# Shaping a Minibinder Against a Putative MerR Family Regulator

The starting design is a helical minibinder of 94 residues that rests its first two helices against a putative MerR family transcriptional regulator from Actinomycetes. All structures and binding effects described here are computed rather than measured.

Target sequence, possibly one domain of the protein: MRLKELAATSETSVASIKYYLREGLLPPGRAVNARLAEYDDSHVRRLMLIAALRGIIGASIEDIAALLRRVDDPDTALFDVLGDAQLLGLGLPPSWAGPAATDRAAGTEPAVVTALMEERGWSGEAHAVRAALSEHVARMQALNIPIAPDLLSVYADAADSVAGRDLGRLAATESRDEAVLFTAVGVHSFGGLLTRLVAVAQAAYAERSTQGPR

Starting binder sequence: GDDDYRRFEKRLEFAKALRKFAQEAGISEDDFLAIISFFQKNVFRSNISLEEAKEKLREFLKANGMDDKVDPILDFLDDFFDDFGDDFFDDMQR

Predicted structure:
């Protein structure tokens, strides 16, 4: 397809497409002649991915470029790229999994996280989001916010229930761009859904307690 | 193995193959998602044998109103894991 059709199909302005070509976010089209290029469905998928990362997640162009370099690197496994997508969906930069840990806990995983992973069979020692969970728990501990074991178990049950369909949904994707889009938007959107559902439920229980029979 | 990315890639390859079979067999998207959730909760996080997994899957399918799909799905599992060898199933676990 030509540039105007690409813009219409992807719902992205010609100006934005040209900007993404200049910044290397969108690969060049196949040259037809000195002035014309042809684009394909891979360009549509890339533009949809960029639009979701900017519009839904609010990621910076710098963070999007960093992610896309890993998506396009054939030596980076899909598993690792999806870990980067999960971090972006959590509002964390792609470099979070890197060695820059000056503001993180001592780099030691809290024992309660290690125990949880083993109890649940959630293998994920290479998962970037395991490190994100560990830092969050370490911050709660440093702030003296208590994590009761039964409460952690309830939260882990909820997480297990909502995560149990992700592989089947991921199986519908046909490219790395689609898998990354699904993963980043999924973490962002369903994470927001879950936290709001918890808040509504907490308010409902507080209301019942103030009306409390007996 | 102990590579998280190899385990993930095999699980995804299996899920894609099962999805294609489910579409051809007239299994709904919701039923397909339920079957994959069964594998994630009961099979991938364990070291049960393929035969043990098939027994548990049979019970799950019957409990979820998929009695007429039991034999086709179990036949698919046999065909898939025969094509990829015994190690593929074990490599999806843990």
């Amino acid at each position: 397809m030509r540039l105007k059709e690409l813009a219409a199909t992807s719902e992205t302005s010609v100006a934005s497409i040209k900007y993404y070509l200049r910044e290397g976010l969108l690969p060049p089209g196949r040259a037809v002649n000195a002035r014309l290029a042809e684009y394909d469905d891979s360009h549509v998928r890339r533009l949809m991915l960029i639009a979701a990362l900017r519009g839904i997640i609010g990621a910076s162009i710098e963070d999007i470029a960093a992610l896309l370099r890993r998506v396009d690197d054939p030596d980076t496994a899909l598993f690792d790229v999806l870990g980067d997508a999960q971090l972006l969906g959590l509002g964390l930069p792609p470099s979070w999994a890197g060695p820059a840990a000056t503001d993180r806990a001592a780099g030691t995983e809290p024992a309660v996280v290690t125990a949880l992973m083993e109890e649940r069979g959630w293998s994920g020692e290479a998962h970037a989001v395991r490190a994100a969970l560990s830092e969050h728990v370490a911050r709660m501990q440093a702030l003296n916010i208590p994590i009761a074991p039964d409460l952690l178990s309830v939260y882990a049950d909820a997480a297990d229930s909502v995560a149990g369909r992700d592989l089947g949904r991921l199986a519908a994707t046909e490219s790395r761009d689609e898998a990354v889009l699904f993963t980043a938007v999924g973490v962002h959107s369903f994470g927001g859904l879950l936290t709001r559902l918890v808040a509504v439920a907490q308010a409902a229980y507080a209301e019942r307690s103030t009306q409390g029979p007996r | 193995g102990d590579d998280d990315y190899r385990r993930f890639e095999k699980r995804l390859e299996f899920a894609k193959a099962l999805r294609k079979f489910a579409q051809e067999a007239g299994i709904s998207e919701d039923d397909f998602l339920a079957i994959i959730s069964f594998f994630q909760k009961n099979v991938f996080r364990s070291n049960i044998s393929l035969e043990e997994a098939k027994e548990k899957l049979r019970e799950f399918l019957k409990a979820n109103g998929m009695d007429d799909k039991v034999d086709p799905i179990l036949d698919f599992l046999d065909d898939f894991f025969d094509d990829f060898g015994d190690d593929f199933f074990d490599d999806m676990q843990r």

On binder helix 1, Phe8 sits among the target's Leu78, Phe79, Leu82 and Leu170. The binder's Leu12, Ala15, Ile36, Gln40 and Phe44 gather around target Leu167, while binder Arg45 forms a salt bridge with target Asp160. Each variant is made from, and compared with, the best design so far, called the working design.

## Helix 2 and the hydrophobic patch

What does K41R do on helix 2, where binder Lys41 only grazes target Asp160 and Ser161?

Predicted binding is about the same, and the edit is set aside. Arg41 lies against target Ser161 and hydrogen-bonds to its backbone, a contact that apparently adds little alone.

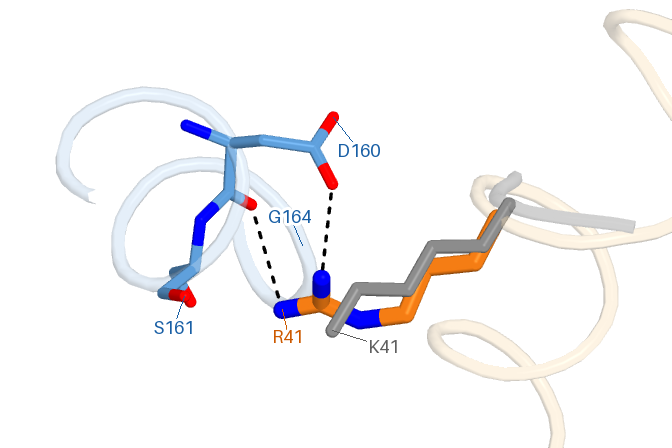
K41R is shown with target Asp160, Ser161 and Gly164, with the old side chain in gray, the new one in orange and target residues in blue. Dashes in these pictures mark polar contacts in a single prediction; a bond that most other predictions lack is treated as absent in the text.

How do F8Y and A15L fare together, given that binder Phe8 touches target Leu78, Phe79, Leu82 and Leu170, and binder Ala15 touches target Leu167?

Predicted affinity decreases sharply, and both edits are dropped. The model cannot place this binder with confidence, so its contacts are unknown. A tyrosine hydroxyl may be costly to bury among nonpolar groups, or leucine may crowd the space that alanine fits, but neither edit is tested alone.

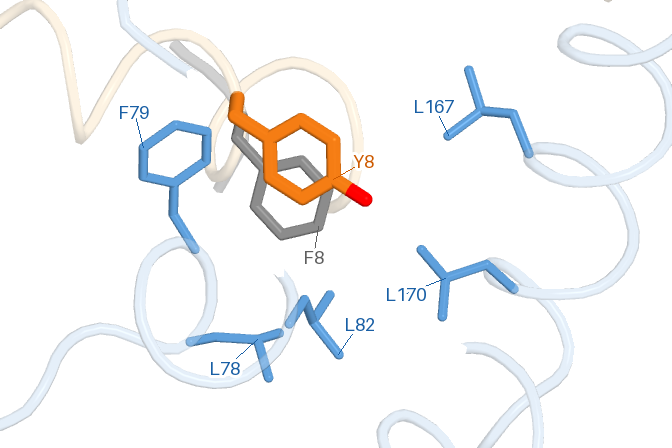
F8Y is shown with target Leu78, Phe79, Leu82, Leu167 and Leu170.

What happens when Y5K accompanies K41R, with binder Tyr5 resting on target Ala77 and Phe79, and binder Lys41 brushing target Asp160 and Ser161?

Predicted binding is stronger, and both edits enter the working design. Lys5 gives up target Ala77, keeps Phe79 and forms a salt bridge with Asp80, while binder Arg41 again bonds to the backbone of target Ser161. Since K41R alone changes little, Y5K is the likelier cause. Lysine seems to suit this spot because its carbon chain can lie on the aromatic ring while its charged tip reaches the neighboring acid.

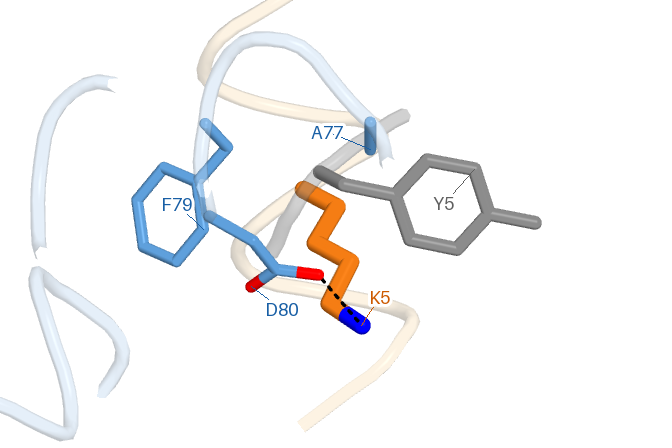
Y5K is shown with target Ala77, Phe79 and Asp80.

## Around target Gly164 and Gly168

Binder Ser37 hydrogen-bonds to the backbone of target Gly164, while binder Glu55 and Asp90 make no lasting target contact. What follows from S37A, E55A and D90R?

Predicted affinity holds level, so none is kept. Ala37 only skims target Gly164 and Arg165, the other two positions stay out of contact, and binder Arg41 loses its bond to target Ser161. Two hydrogen bonds disappear at no evident cost, perhaps because water can satisfy the same groups.

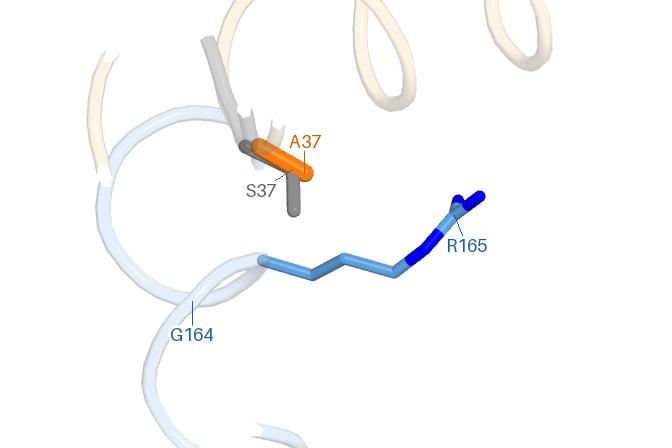
S37A is shown with target Gly164 and Arg165.

What does S37A do alone, replacing the binder serine that bonds to the backbone of target Gly164?

By the model, this variant is about as likely to bind, and Ser37 stays. Alanine again makes only light contact with target Gly164 and Arg165. This suggests that the serine hydroxyl is dispensable even with no other edits to compensate.

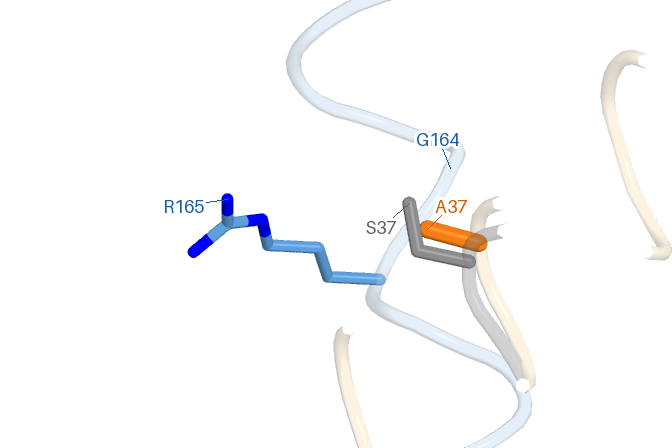
The single edit S37A is shown beside target Gly164 and Arg165.

Binder Gly1 has no stable partner, Lys5 touches target Phe79 and pairs with Asp80, and binder Phe32 lies on target Gly168. How do G1S, K5R and F32Y affect the design?

The combination is expected to help, and all three edits carry forward. Ser1 remains out of contact, Arg5 keeps the lysine's packing and salt bridge, and Tyr32 still covers target Gly168. Elsewhere, binder Lys16 gains a hydrogen bond to the backbone of target Ala171. A small shift in seating may be involved, but the contacts do not single out an edit.

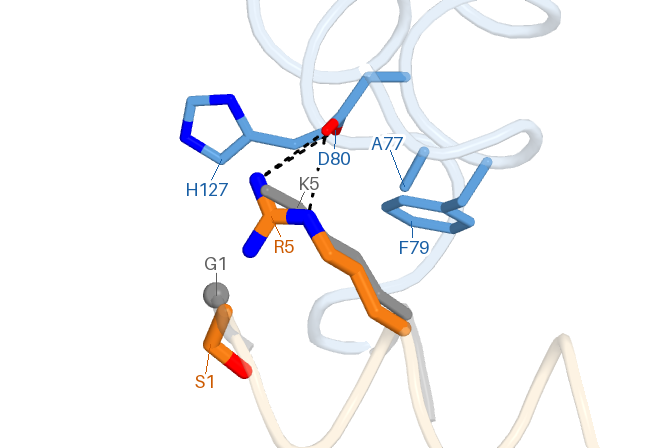
K5R and G1S are shown with target Ala77, Phe79, Asp80 and His127.

What comes of D30N on helix 2, where binder Asp30 has no consistent contact with the target?

Predicted binding hardly moves, and Asp30 is retained. Asn30 hydrogen-bonds to target Arg165, and binder Leu33 now touches that arginine too. A neutral hydrogen bond here may do little more than replace one with water.

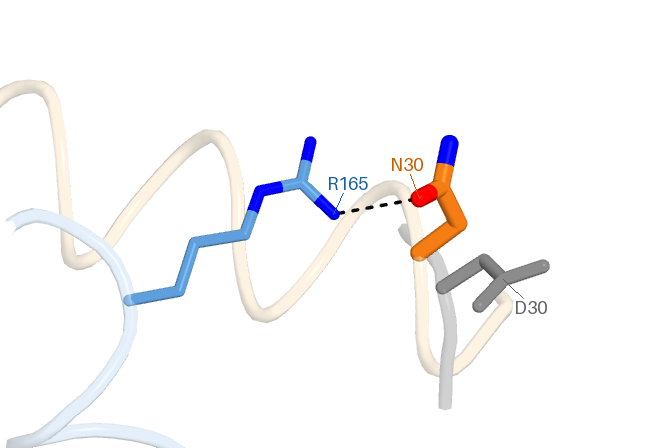
D30N is shown with target Arg165.

## Along the target helix from Arg165 to Ala172

Binder Arg11 forms a salt bridge with target Glu125, binder Arg19 leans on target Ala172, and binder Leu33 meets target Gly168 and Arg169. What is the effect of R11L, R19N and L33A?

Predicted binding is much weaker, and the variant is discarded. Leu11 and Ala33 hold no lasting contact, and Asn19 only brushes target Gly168, Ala171 and Ala172. Binder Leu12 and Phe44 also come away from target Leu167, although binder Arg5 picks up target Ala77. Losing a charge pair and shortening three side chains probably loosens the wider interface, but each edit's share is unknown.

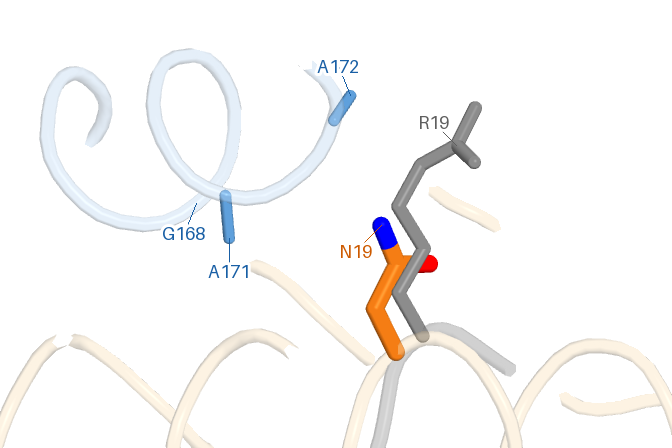
R19N is shown with target Gly168, Ala171 and Ala172.

Binder Leu12 contacts target Leu167, Leu170 and Ala171, while binder Lys16 touches target Ala171 and bonds to its backbone and that of Thr173. Where do L12I and K16Q leave the design?

Predicted affinity is essentially unchanged, and neither edit is adopted. Ile12 keeps all three partners, as a similar hydrophobic side chain might. Gln16 still touches target Ala171 but loses both hydrogen bonds. New bonds from binder Tyr32 and Gln40 to the target backbone, at Gly168 and Leu167 respectively, may offset that loss.

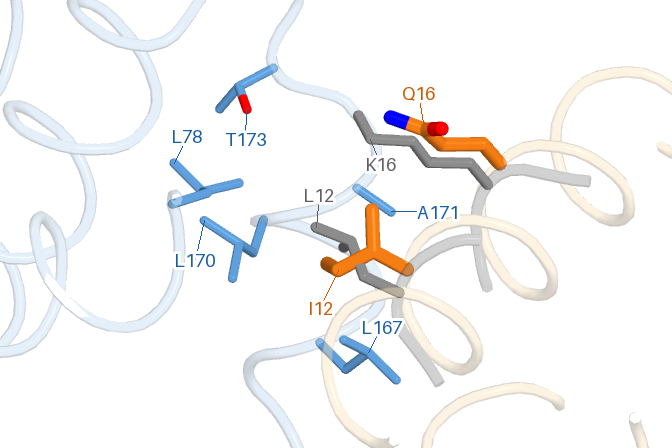
L12I and K16Q are shown with target Leu78, Leu167, Leu170, Ala171 and Thr173.

What does A34D do on helix 2, where binder Ala34 has no regular target partner?

Predicted affinity increases, and the edit joins the working design. Asp34 forms a salt bridge with target Arg165, which also pairs with binder Asp30 and touches binder Leu33. Binder Tyr32 gains a hydrogen bond to the backbone of target Gly168. The two acids, one helical turn apart, probably hold the arginine's positive group more effectively than the neutral bond seen with D30N.

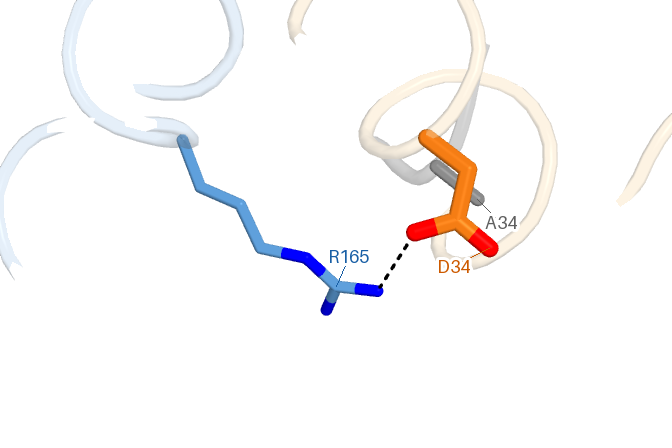
A34D is shown with target Arg165.

## The start of helix 1 and the interface's surroundings

How does the design respond to D4S, given that binder Asp4 sits against target Phe79 and Gly124?

The edit is expected neither to help nor to hurt, and Asp4 remains. Ser4 keeps the contact with target Phe79 and loses Gly124, which suggests that neither the lost contact nor the negative charge matters much.

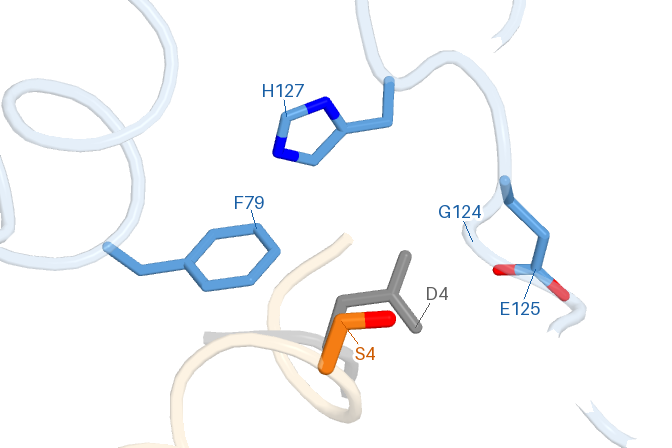
D4S is shown with target Phe79, Gly124, Glu125 and His127.

What if D4S and S37A come together, altering binder Asp4 beside target Phe79 and Gly124, and binder Ser37 at its bond to target Gly164?

Predicted binding is again similar, and the pair is not taken up. Ser4 touches target Phe79 and this time bonds to the backbone of Gly124. Binder Ala37 rests on target Gly164, and binder Tyr32 loses its bond to target Gly168. These small gains and losses may cancel, or each may count for little.

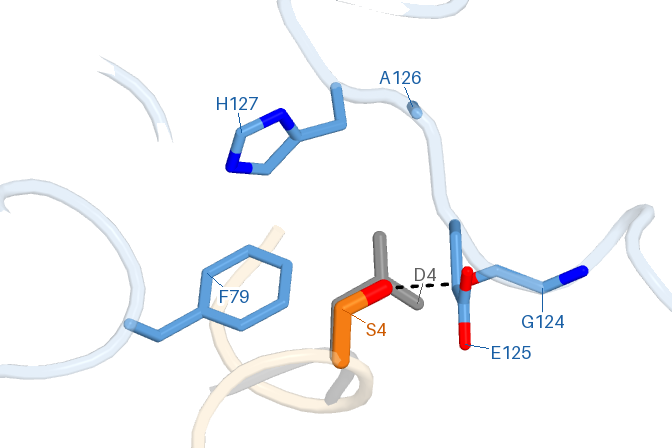
D4S is shown with target Phe79, Gly124, Glu125, Ala126 and His127.

What results from D67E on helix 4, where binder Asp67 makes no sustained target contact?

The model finds binding about equally likely, so the working design stands. Glu67 is also out of reach of the target, which presumably leaves the longer acid with nothing to engage.

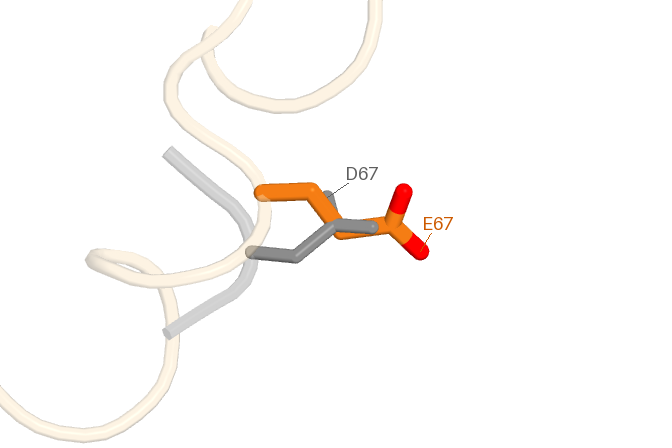
D67E is shown, with no target residue near enough to draw.

What about N47R, at a binder loop asparagine with no persistent target contact?

Predicted affinity stays about where it was, and the edit is left out. Arg47 finds no partner either. Added charge seems to need an opposite charge within reach to be useful.

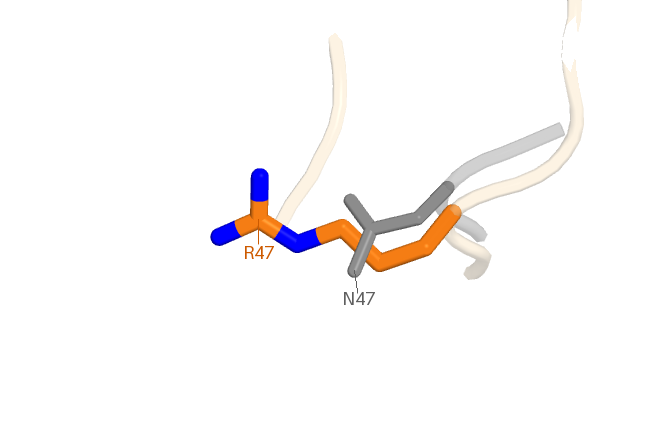
N47R is shown without target residues, as none lies close enough.

What happens with R5K, when binder Arg5 lies against target Phe79 and Asp80 and forms a salt bridge with the latter?

Predicted binding is comparable, and Arg5 is kept. Lys5 makes the same contacts, and binder Arg94 newly touches target Gly121. Either positive side chain appears to serve, which hints that the earlier gain from G1S, K5R and F32Y does not rest on K5R.

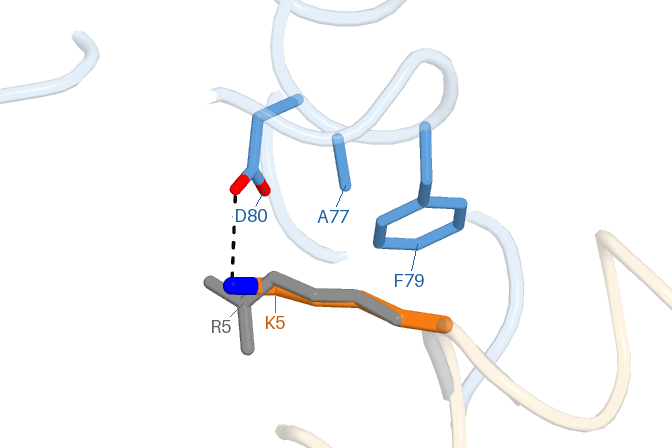
R5K is shown with target Ala77, Phe79 and Asp80.

## The whole interface

The best design overall is the one reached with A34D. It differs from the start by G1S, Y5R, F32Y, A34D and K41R. Its predicted binding is far stronger than the starting design's, and its interface is modelled with confidence.

Final binder sequence: SDDDRRRFEKRLEFAKALRKFAQEAGISEDDYLDIISFFQRNVFRSNISLEEAKEKLREFLKANGMDDKVDPILDFLDDFFDDFGDDFFDDMQR

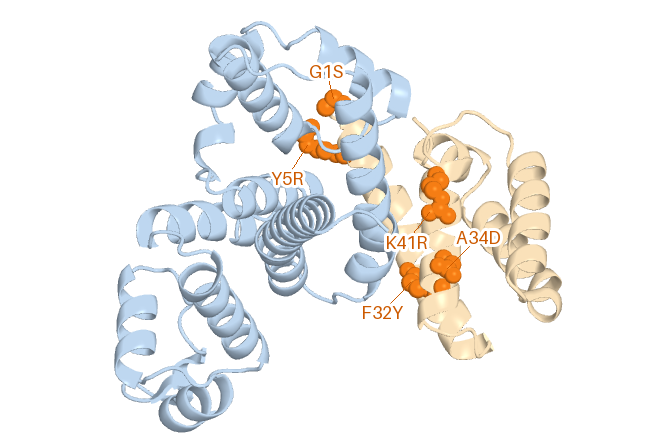
The whole final complex is shown with the target in pale blue, the binder in pale orange and side chains that differ from the start as orange spheres.

The predictions favor a hydrophobic center flanked by matched charges. Binder Phe8 fills the patch formed by target Leu78, Phe79, Leu82 and Leu170, while binder Leu12, Ala15, Ile36, Gln40 and Phe44 surround target Leu167. Isoleucine also appears to fit at position 12, and an aromatic ring at position 32 covers target Gly168.

Around that center, the model favors lysine or arginine at binder position 5 for target Asp80, and aspartate at position 34, alongside binder Asp30, for target Arg165. Binder Arg11 and Arg45 supply further salt bridges, to target Glu125 and Asp160 respectively.

Trading single hydrogen bonds or editing positions that stay out of contact offers little predicted gain. The combinations to avoid are F8Y with A15L, which brings polarity and bulk into the center, and R11L with R19N and L33A, which strips away the long side chains around it.